# A nanobody against a bacterial acyl carrier protein

The target is a bacterial acyl carrier protein, and the binder is a single-domain antibody, or nanobody. All structures and binding effects here are computed rather than measured, and may be mistaken.

Target sequence: MMTAVEDRIYRVVSDIMGVPVGEINDESSPDTIAAWESLSHISLVLGLEAEFGISLDPEDVLEMLSVGLIKTILSEKVAA

Starting nanobody: QVQLQESGGGLEQAGDSLRLSCAASGLTLSRYSIGWFRQAPGKEREFVAYITSRRNFTYYTNSVKGRFTISRDNAKNTVYLQMNSLKPEDTAVYYCARHNGSGLPLRAEYYDYWGQGTQVTVSS

Predicted complex (target, then binder):
């Protein structure tokens, strides 16, 4: 958890899902976090768009199924 | 009429491989995200694998990761589930389903068309 982008992602996930940031890792997903359901997923997407000043398309949203996957998708969007 | 039909189920020994097919009529599968679910006796239907429509992104439940592979053959309008290193706990009726375009693909409630299911039984 050494990159500024990674830290910001973890904080947004923590805030939206109500889970301490220290409990979040790349395996964190709707299967491991009970609060992570369809409505909070939408809130997470909006939170990430606001945090990074980006737009996520519908296919991106459907592929954001773990924190690790979110990191991959966002690093491509931010680096561009 | 939209229909999904699973096939390829059967009785296998632990460690064997099996390939399931999900063929569609009345819809073009390449336009939709497709999921595989399974239901063991006395249990709720659980998510197995998912493939997206445009990028063919794949995602798997942890218990099958590294053993199962979902794939798509657009020319045959078919989605496959290759199941390697089968275990007795993989015993279930396997269903393919079309994602309705919104909501988390890990949740069965966001799928609007389902096949009839194909039985997979793995003996120890």
């Amino acid at each position: 958890m050494m990159t500024a982008v990674e830290d910001r992602i973890y904080r947004v996930v923590s805030d939206i899902m109500g889970v301490p940031v220290g409990e979040i890792n790349d395996e964190s997903s709707p299967d491991t976090i009970a609060a992570w359901e369809s409505l909070s997923h939408i809130s997470l997407v909006l939170g990430l768009e606001a945090e990074f000043g980006i737009s996520l398309d519908p296919e991106d949203v459907l592929e954001m199924l773990s924190v690790g996957l979110i990191k991959t998708i966002l690093s491509e969007k931010v680096a561009a | 009429q939209v229909q999904l039909q699973e096939s390829g189920g059967g009785l296998e020994q632990a460690g064997d491989s099996l390939r399931l097919s999900c063929a569609a009529s009345g819809l073009t599968l390449s336009r939709y995200s497709i999921g595989w679910f399974r239901q063991a006796p006395g249990k709720e239907r659980e998510f197995v694998a998912y493939i997206t429509s445009r990028r063919n992104f794949t995602y798997y439940t942890n218990s099958v990761k590294g053993r199962f592979t979902i794939s798509r053959d657009n020319a045959k309008n078919t989605v496959y589930l290759q199941m390697n290193s089968l275990k007795p706990e993989d015993t279930a009726v396997y269903y393919c389903a079309r994602h309705n375009g919104s909501g988390l693909p890990l949740r069965a409630e966001y799928y609007d068309y389902w096949g009839q299911g194909t039985q997979v039984t793995v003996s120890s």

Residues are numbered sequentially along each chain, not by an antibody scheme. The starting design sits on the target through two loops. Its CDR2 faces an acidic patch (the target's Asp57, Glu59, Asp60 and Glu63) and the nonpolar Leu65 and Leu69. Its CDR3 lies over the target's Pro30, Glu37, Ser38 and His41, and also reaches Leu65. Each new design mutates the running best, at first this starting sequence, and is compared with it.

## CDR2 and the acidic patch

In the binder, Tyr50 rests on the target's Leu65, Ser53 grazes its Glu59, and Phe57 lies against its Glu63 and Leu69. Are Y50R, S53R and F57Y together harmful or helpful to the complex?

Harmful, by prediction, and no reliable pose emerges. Extra positive charge does not seem to guarantee a better fit to an acidic target, though no single mutation can be blamed.

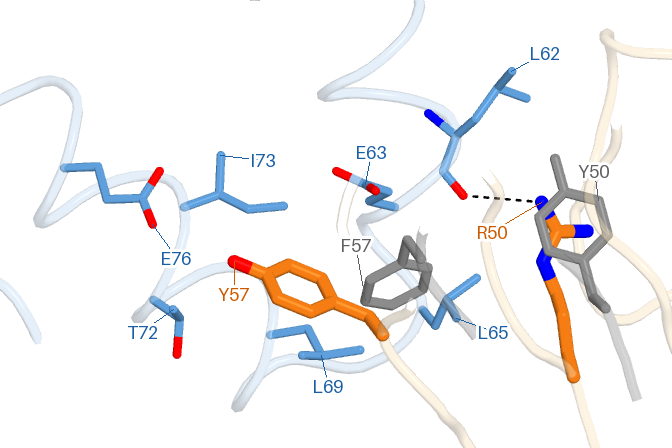
F57Y and Y50R near the target's Glu63, Leu65 and Leu69, with old side chains gray, new ones orange and target residues blue. Each close-up shows one of several predicted models, with close polar atoms joined by dashes; the description keeps to bonds found in a majority of the models.

The binder's Arg55 forms salt bridges with the target's Asp57, Asp60 and Glu63. With R55T, would the binder hold on more firmly?

No, less firmly in the model, which cannot place it with confidence. Threonine is short and uncharged, so it probably cannot replace a side chain that pairs with a cluster of carboxylates.

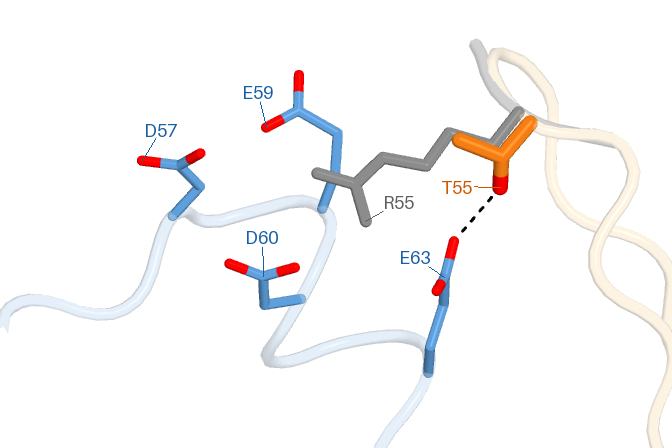
R55T beside the target's Asp57, Glu59, Asp60 and Glu63.

Next door, the binder's Arg54 lies against the target's Glu59. Does R54S make this a weaker binder?

Yes, it is predicted to be weaker, with no dependable pose. Although Arg54 has no salt bridge at this stage, its reach and positive charge probably suit the acidic surroundings.

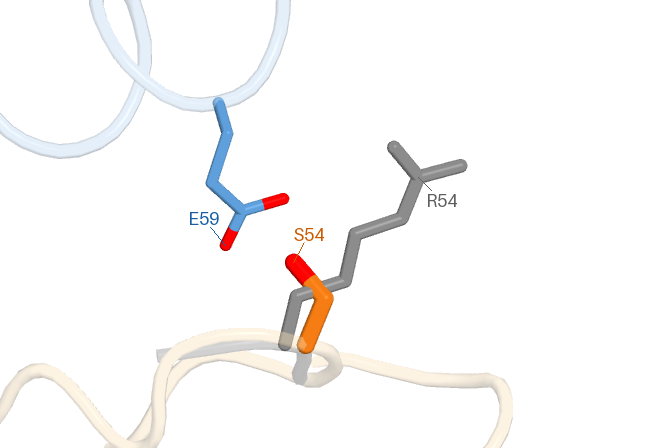
R54S next to the target's Glu59.

## Across CDR2 and CDR3

The binder's Tyr50 touches the target's Leu65, Phe57 touches Glu63 and Leu69, and Leu104 in CDR3 covers Pro30, Glu37, Ser38 and His41. Should the combination Y50L, F57K and L104M be avoided?

Yes, predicted binding drops and the placement becomes uncertain. Putting a charged lysine against the target's Leu69 may be costly, but the three effects cannot be separated.

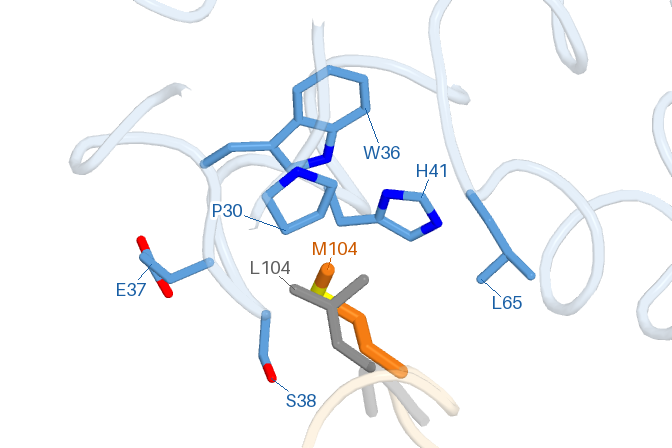
L104M among the target's Pro30, Glu37, Ser38 and His41.

Hypothetically, would L104D alone, replacing the binder's leucine over the target's Pro30, Glu37, Ser38 and His41, make binding worse or better?

Neither, in the prediction, and the running best stays. Asp104 makes no lasting contact, while the binder's Arg55 gains one with the target's Ile73. The leucine's packing appears dispensable here, despite its broad footprint.

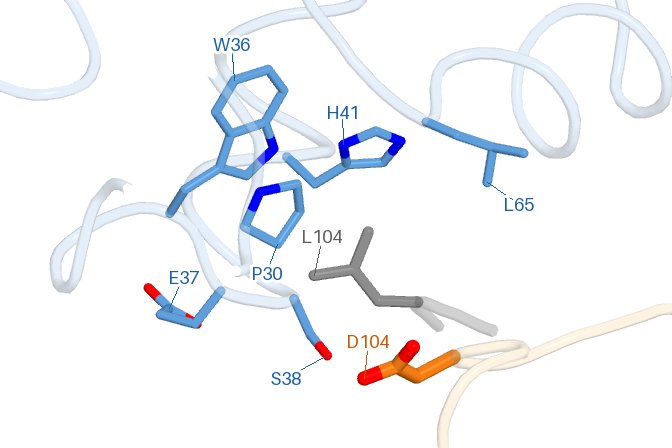
L104D by the target's Pro30, Glu37, Ser38 and His41.

The binder's Thr52 hydrogen-bonds to the target's Glu63. Its Tyr59 bonds to the backbone of the target's Leu65 and leans on Leu65 and Leu69, while its Leu104 covers the Pro30 patch. Do T52R, Y59V and L104V harm or help the complex?

They are predicted to harm it, leaving no trustworthy pose. Since position 104 tolerates aspartate, suspicion falls more on crowding by Arg52 or on the hydrogen bond that Val59 cannot make.

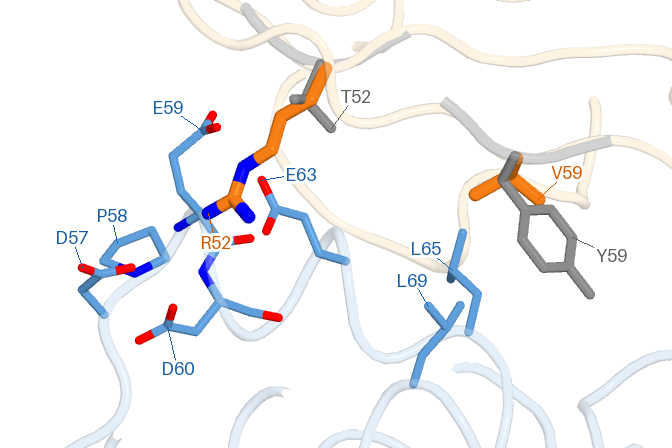
T52R and Y59V, overlaid on the earlier design's pose, near the target's Glu63, Leu65 and Leu69.

The binder's Thr52 and Phe57 both meet the target's Glu63, and Phe57 also meets Leu69; its Arg107 has no lasting contact. Would T52D, F57I and R107S give a firmer hold?

No, the computed hold is looser and the pose unresolved. Asp52 would bring negative charge up to the target's Glu63, a plausible cause, though it is not tested alone.

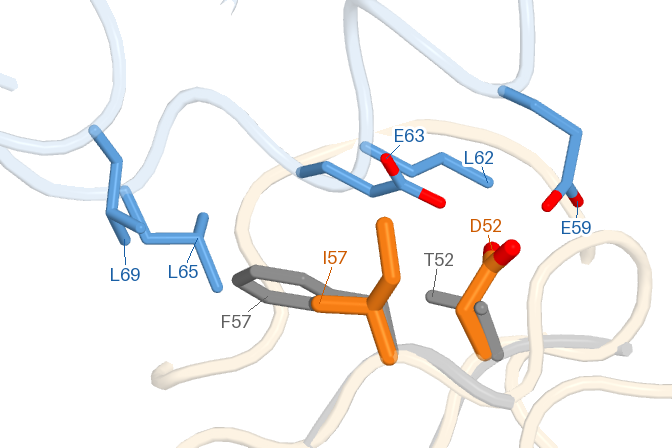
F57I and T52D, overlaid on the earlier design's pose, by the target's Glu63, Leu65 and Leu69.

In CDR3, the binder's Tyr110 rests on the target's Ser38 and hydrogen-bonds to it. Does Y110R weaken the binder?

Not weaker, just about equivalent in the model, so the running best is unchanged. Arg110 only brushes Ser38, and the binder's Tyr59 gains a hydrogen bond to the backbone of the target's Asp31. The Ser38 contact seems to contribute little.

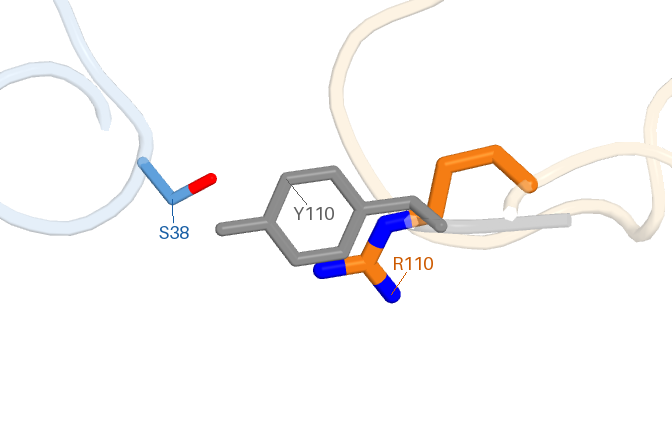
Y110R near the target's Ser38.

## Around the target's Glu63

The binder's Phe57 lies across the target's Glu63 and Leu69. Should F57H be avoided?

Yes, modelled binding falls, and no convincing pose remains. Histidine keeps a flat ring but is smaller and more polar, which suggests that this spot needs a broad nonpolar face.

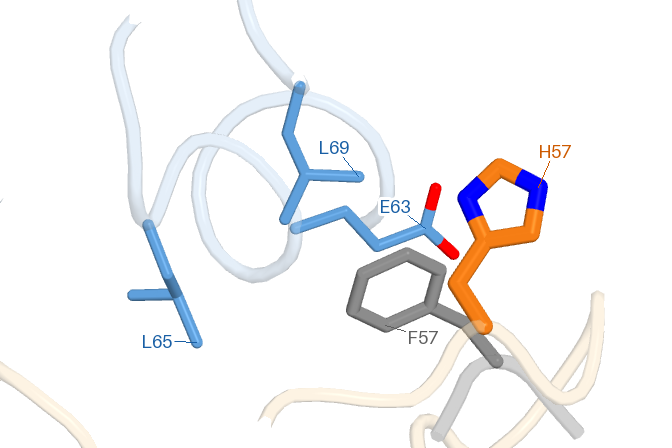
F57H against the target's Glu63, Leu65 and Leu69.

Would R55Y, replacing the binder's arginine that pairs with the target's Asp57, Asp60 and Glu63, make binding worse or better?

Worse, by prediction, again without a secure pose. Both a small and a large neutral residue now fall short here, pointing to charge rather than bulk.

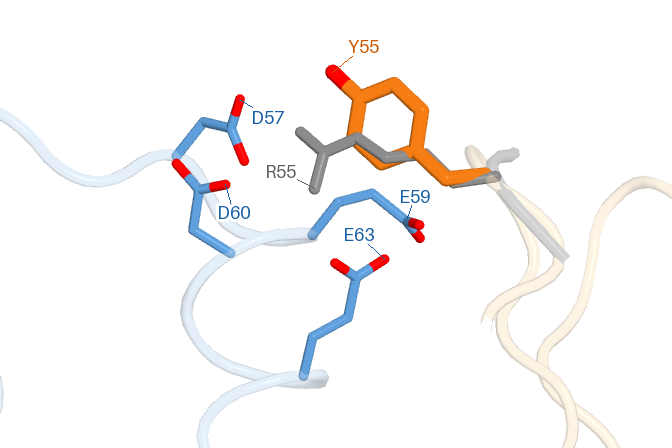
R55Y, overlaid on the earlier design's pose, facing the target's Asp57, Glu59, Asp60 and Glu63.

The binder's Arg54 touches the target's Glu59, Arg55 bridges to the neighboring acids, and Phe57 covers Glu63 and Leu69. Are R54L, R55Q and F57L harmful or helpful?

Harmful in the model, which finds no settled placement. The design gives up two positive charges and an aromatic ring, each at a position already sensitive to a single mutation.

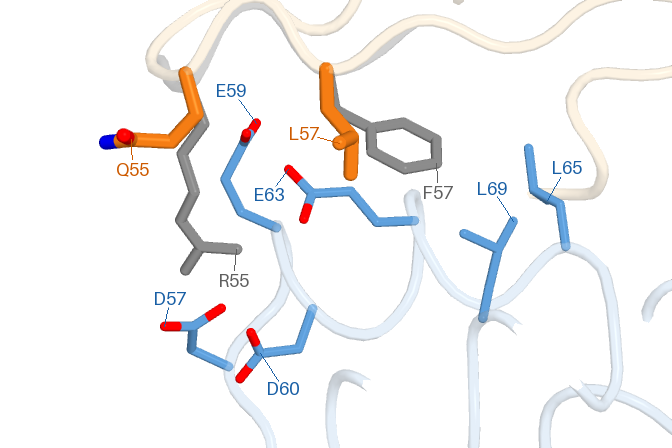
R55Q and F57L, overlaid on the earlier design's pose, near the target's Asp57, Asp60, Glu63 and Leu69.

The binder's Thr52 sits against the target's Glu63 and hydrogen-bonds to it. Would T52K tighten the hold?

No, it is expected to loosen it, and the pose is uncertain. Lysine complements glutamate in charge, but this position probably favors a compact, neutral hydrogen-bond donor, which fits the arginine and aspartate designs too.

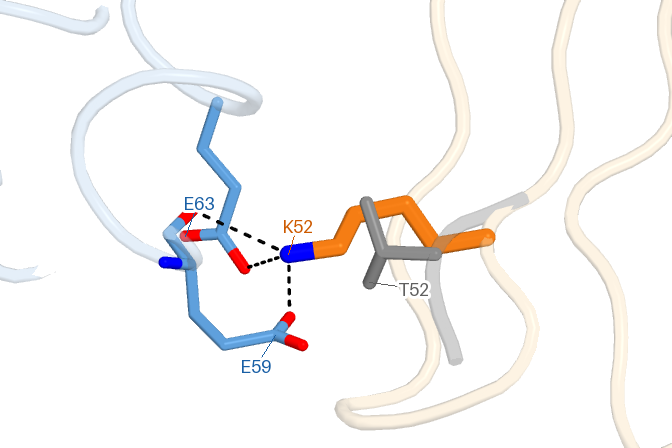
T52K beside the target's Glu59 and Glu63.

## Near the target's Leu62 and Leu65

The binder's Ser33, in CDR1, makes no lasting contact with the target. Does S33N make a weaker binder?

Not weaker; it is predicted to be stronger, and becomes the running best. Asn33 just reaches the target's Leu62, a contact too faint to explain the gain.

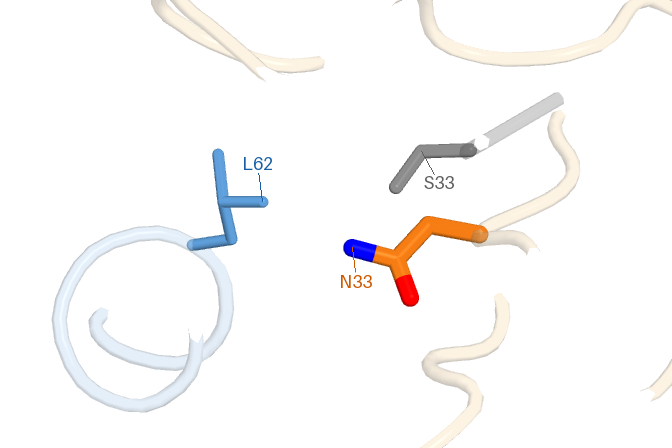
S33N near the target's Leu62.

The binder's Tyr50 rests on the target's Leu65. Should Y50N be avoided?

No, it boosts predicted binding and joins S33N in the running best. Asn50 still touches Leu65. The binder's Asn33 now hydrogen-bonds to the backbone of the target's Leu62, Thr52 reaches Leu65, and Arg54 forms a salt bridge with Glu59, although Leu106 loses a contact with the target's Asp31. A small polar residue may let CDR2 settle more snugly.

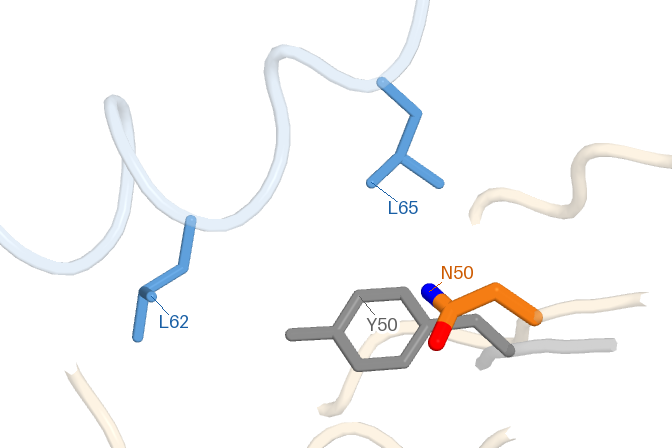
Y50N by the target's Leu62 and Leu65.

In this running best, the binder's Arg55 pairs with the target's Asp60, Glu63 and Glu76, Leu106 touches Leu65, and Tyr110 bonds to Ser38. Would R55H, L106W and Y110S make binding worse or better?

Far worse, by prediction, with no credible pose. Mostly uncharged histidine is a likely culprit, given the other results at position 55, but the two CDR3 mutations may contribute.

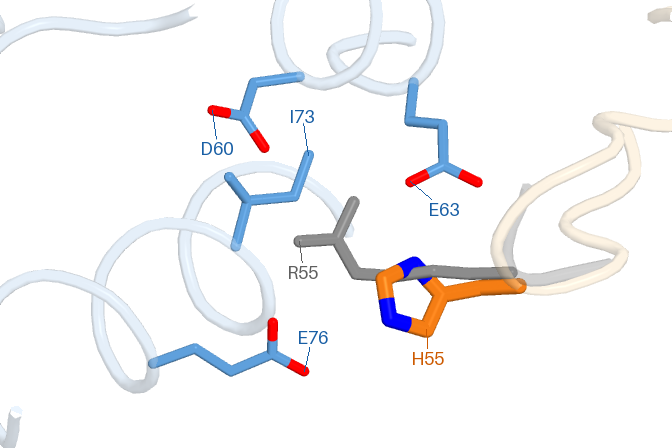
R55H among the target's Asp60, Glu63, Ile73 and Glu76.

## The target's Glu27 loop and the rest of the interface

The binder's Ser53 has no lasting contact, and Thr58 grazes the target's Leu65 and Leu69. Its Tyr59 now hydrogen-bonds to the target's Ser29 and Glu27 backbone, and rests on Ser29, Leu65 and Ser66. Are S53W, T58F and Y59R harmful or helpful?

Helpful, in the prediction, and all three enter the running best. Trp53 lies against the target's Glu59 and hydrogen-bonds to it, while Phe58 remains peripheral. Arg59 keeps the tyrosine's hydrogen bonds and adds salt bridges to the target's Glu27 and Asp31.

Elsewhere, the binder's Asn33 switches its bond to the target's Glu59, His99 meets Leu62, and Leu106 regains Asp31. The binder's Thr52 leaves Leu65, and Arg54 loses its bridge to Glu59. The new polar contacts plausibly help, but this design alone cannot divide the credit.

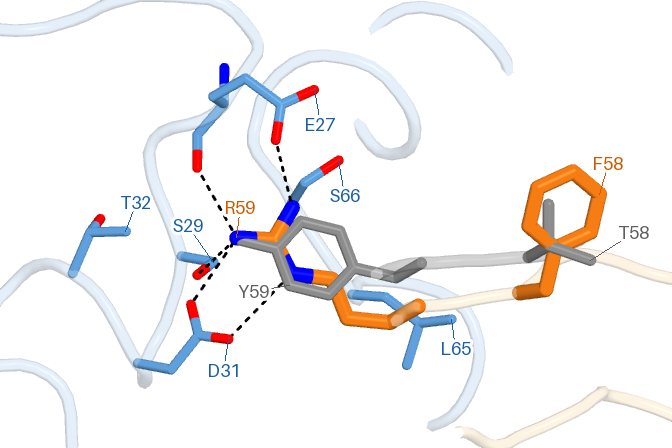
Y59R and T58F near the target's Glu27, Ser29, Asp31 and Leu65.

The binder's Phe57 now spans the target's Glu63, Leu69, Thr72 and Ile73, Gly101 brushes Leu62, and Leu104 covers Pro30, Glu37, Ser38 and His41. Would F57Y, G101I and L104K give a firmer hold?

No, the modelled hold is far weaker, and the pose is unreliable. A hydroxyl may suit the largely nonpolar site at position 57 poorly, or isoleucine may strain the loop at 101; no mutation is isolated.

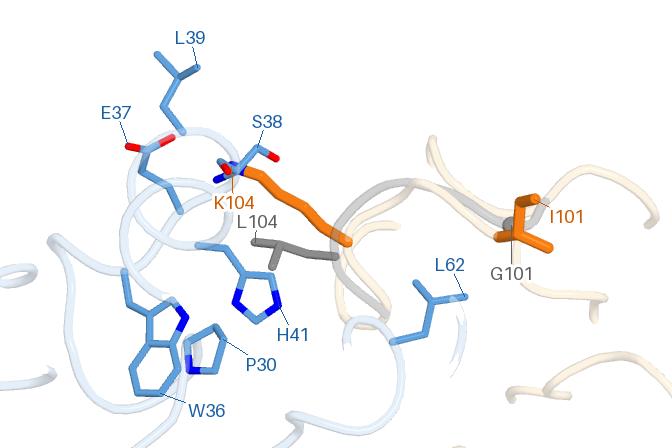
L104K and G101I, overlaid on the earlier design's pose, near the target's Pro30, Glu37, His41 and Leu62.

The binder's Asn56 skims the target's Glu63, Ser102 skims Leu62, and Arg107 has no lasting contact. Do N56G, S102Y and R107P make a weaker binder?

No, a stronger one by prediction, and the running best takes all three. The new residues touch the target no more than the old ones. The binder's Tyr110 loses its bond to Ser38, and Arg55 comes close to the target's like-charged Lys77. These contacts do not explain the gain; glycine and proline may favor useful loop shapes.

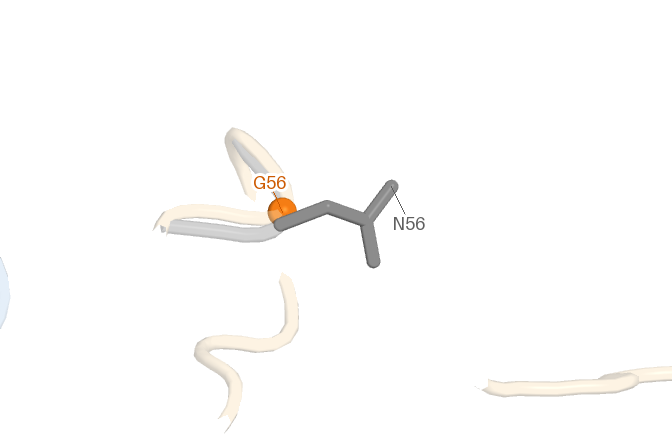
N56G, with no target residue close enough to be drawn.

The binder's Arg59 forms salt bridges with the target's Glu27 and Asp31, hydrogen-bonds to Ser29 and the Glu27 backbone, and touches Leu65. Should the reversal R59Y be avoided?

Yes, predicted binding drops, so arginine stays. Tyrosine keeps the hydrogen bonds and adds packing on the target's Ser29 and Ser66, but loses both salt bridges. The binder's Thr52 regains Leu65, and Thr61 bonds to the target's Asp31 as Leu106 leaves it. This single mutation suggests that positive charge is what gives Arg59 its advantage.

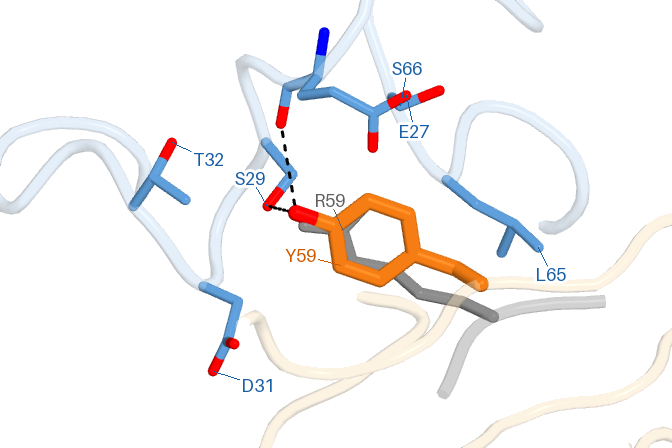
R59Y by the target's Glu27, Ser29, Asp31 and Leu65.

## What the target wants

The best design carries S33N, Y50N, S53W, N56G, T58F, Y59R, S102Y and R107P. It is predicted to bind far better than the start, with a confidently modelled interface.

Final nanobody: QVQLQESGGGLEQAGDSLRLSCAASGLTLSRYNIGWFRQAPGKEREFVANITWRRGFFRYTNSVKGRFTISRDNAKNTVYLQMNSLKPEDTAVYYCARHNGYGLPLPAEYYDYWGQGTQVTVSS

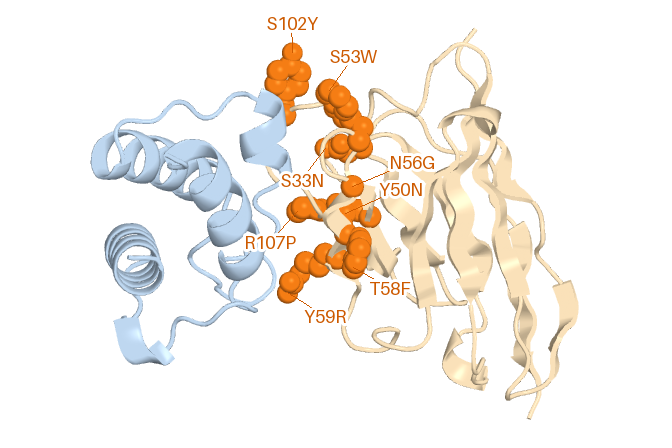
The final complex, with the target pale blue, the binder pale orange and side chains that differ from the start as orange spheres.

The predictions favor an interface carried by CDR2, with well-placed arginines. In the final model, the binder's Arg54 pairs with the target's Asp57 and Asp60, Arg55 with Asp60, Glu63 and Glu76, and Arg59 with Glu27 and Asp31. They also favor the binder's compact Thr52 against the target's Glu63, and nonpolar Phe57 over Leu69 and Ile73.

Asparagine is preferred at binder positions 33 and 50, near the target's Glu59 and Leu65 respectively. The binder's Trp53, Gly56, Phe58, Tyr102 and Pro107 are supported only as parts of groups, while its positions 104 and 110 each tolerate a very different residue.

The predictions argue against removing the binder's positive charges at 54, 55 or 59, putting a long charged residue at 52, or making 57 more polar. Positive charge appears to help only where it has the room and reach to meet the target's acids.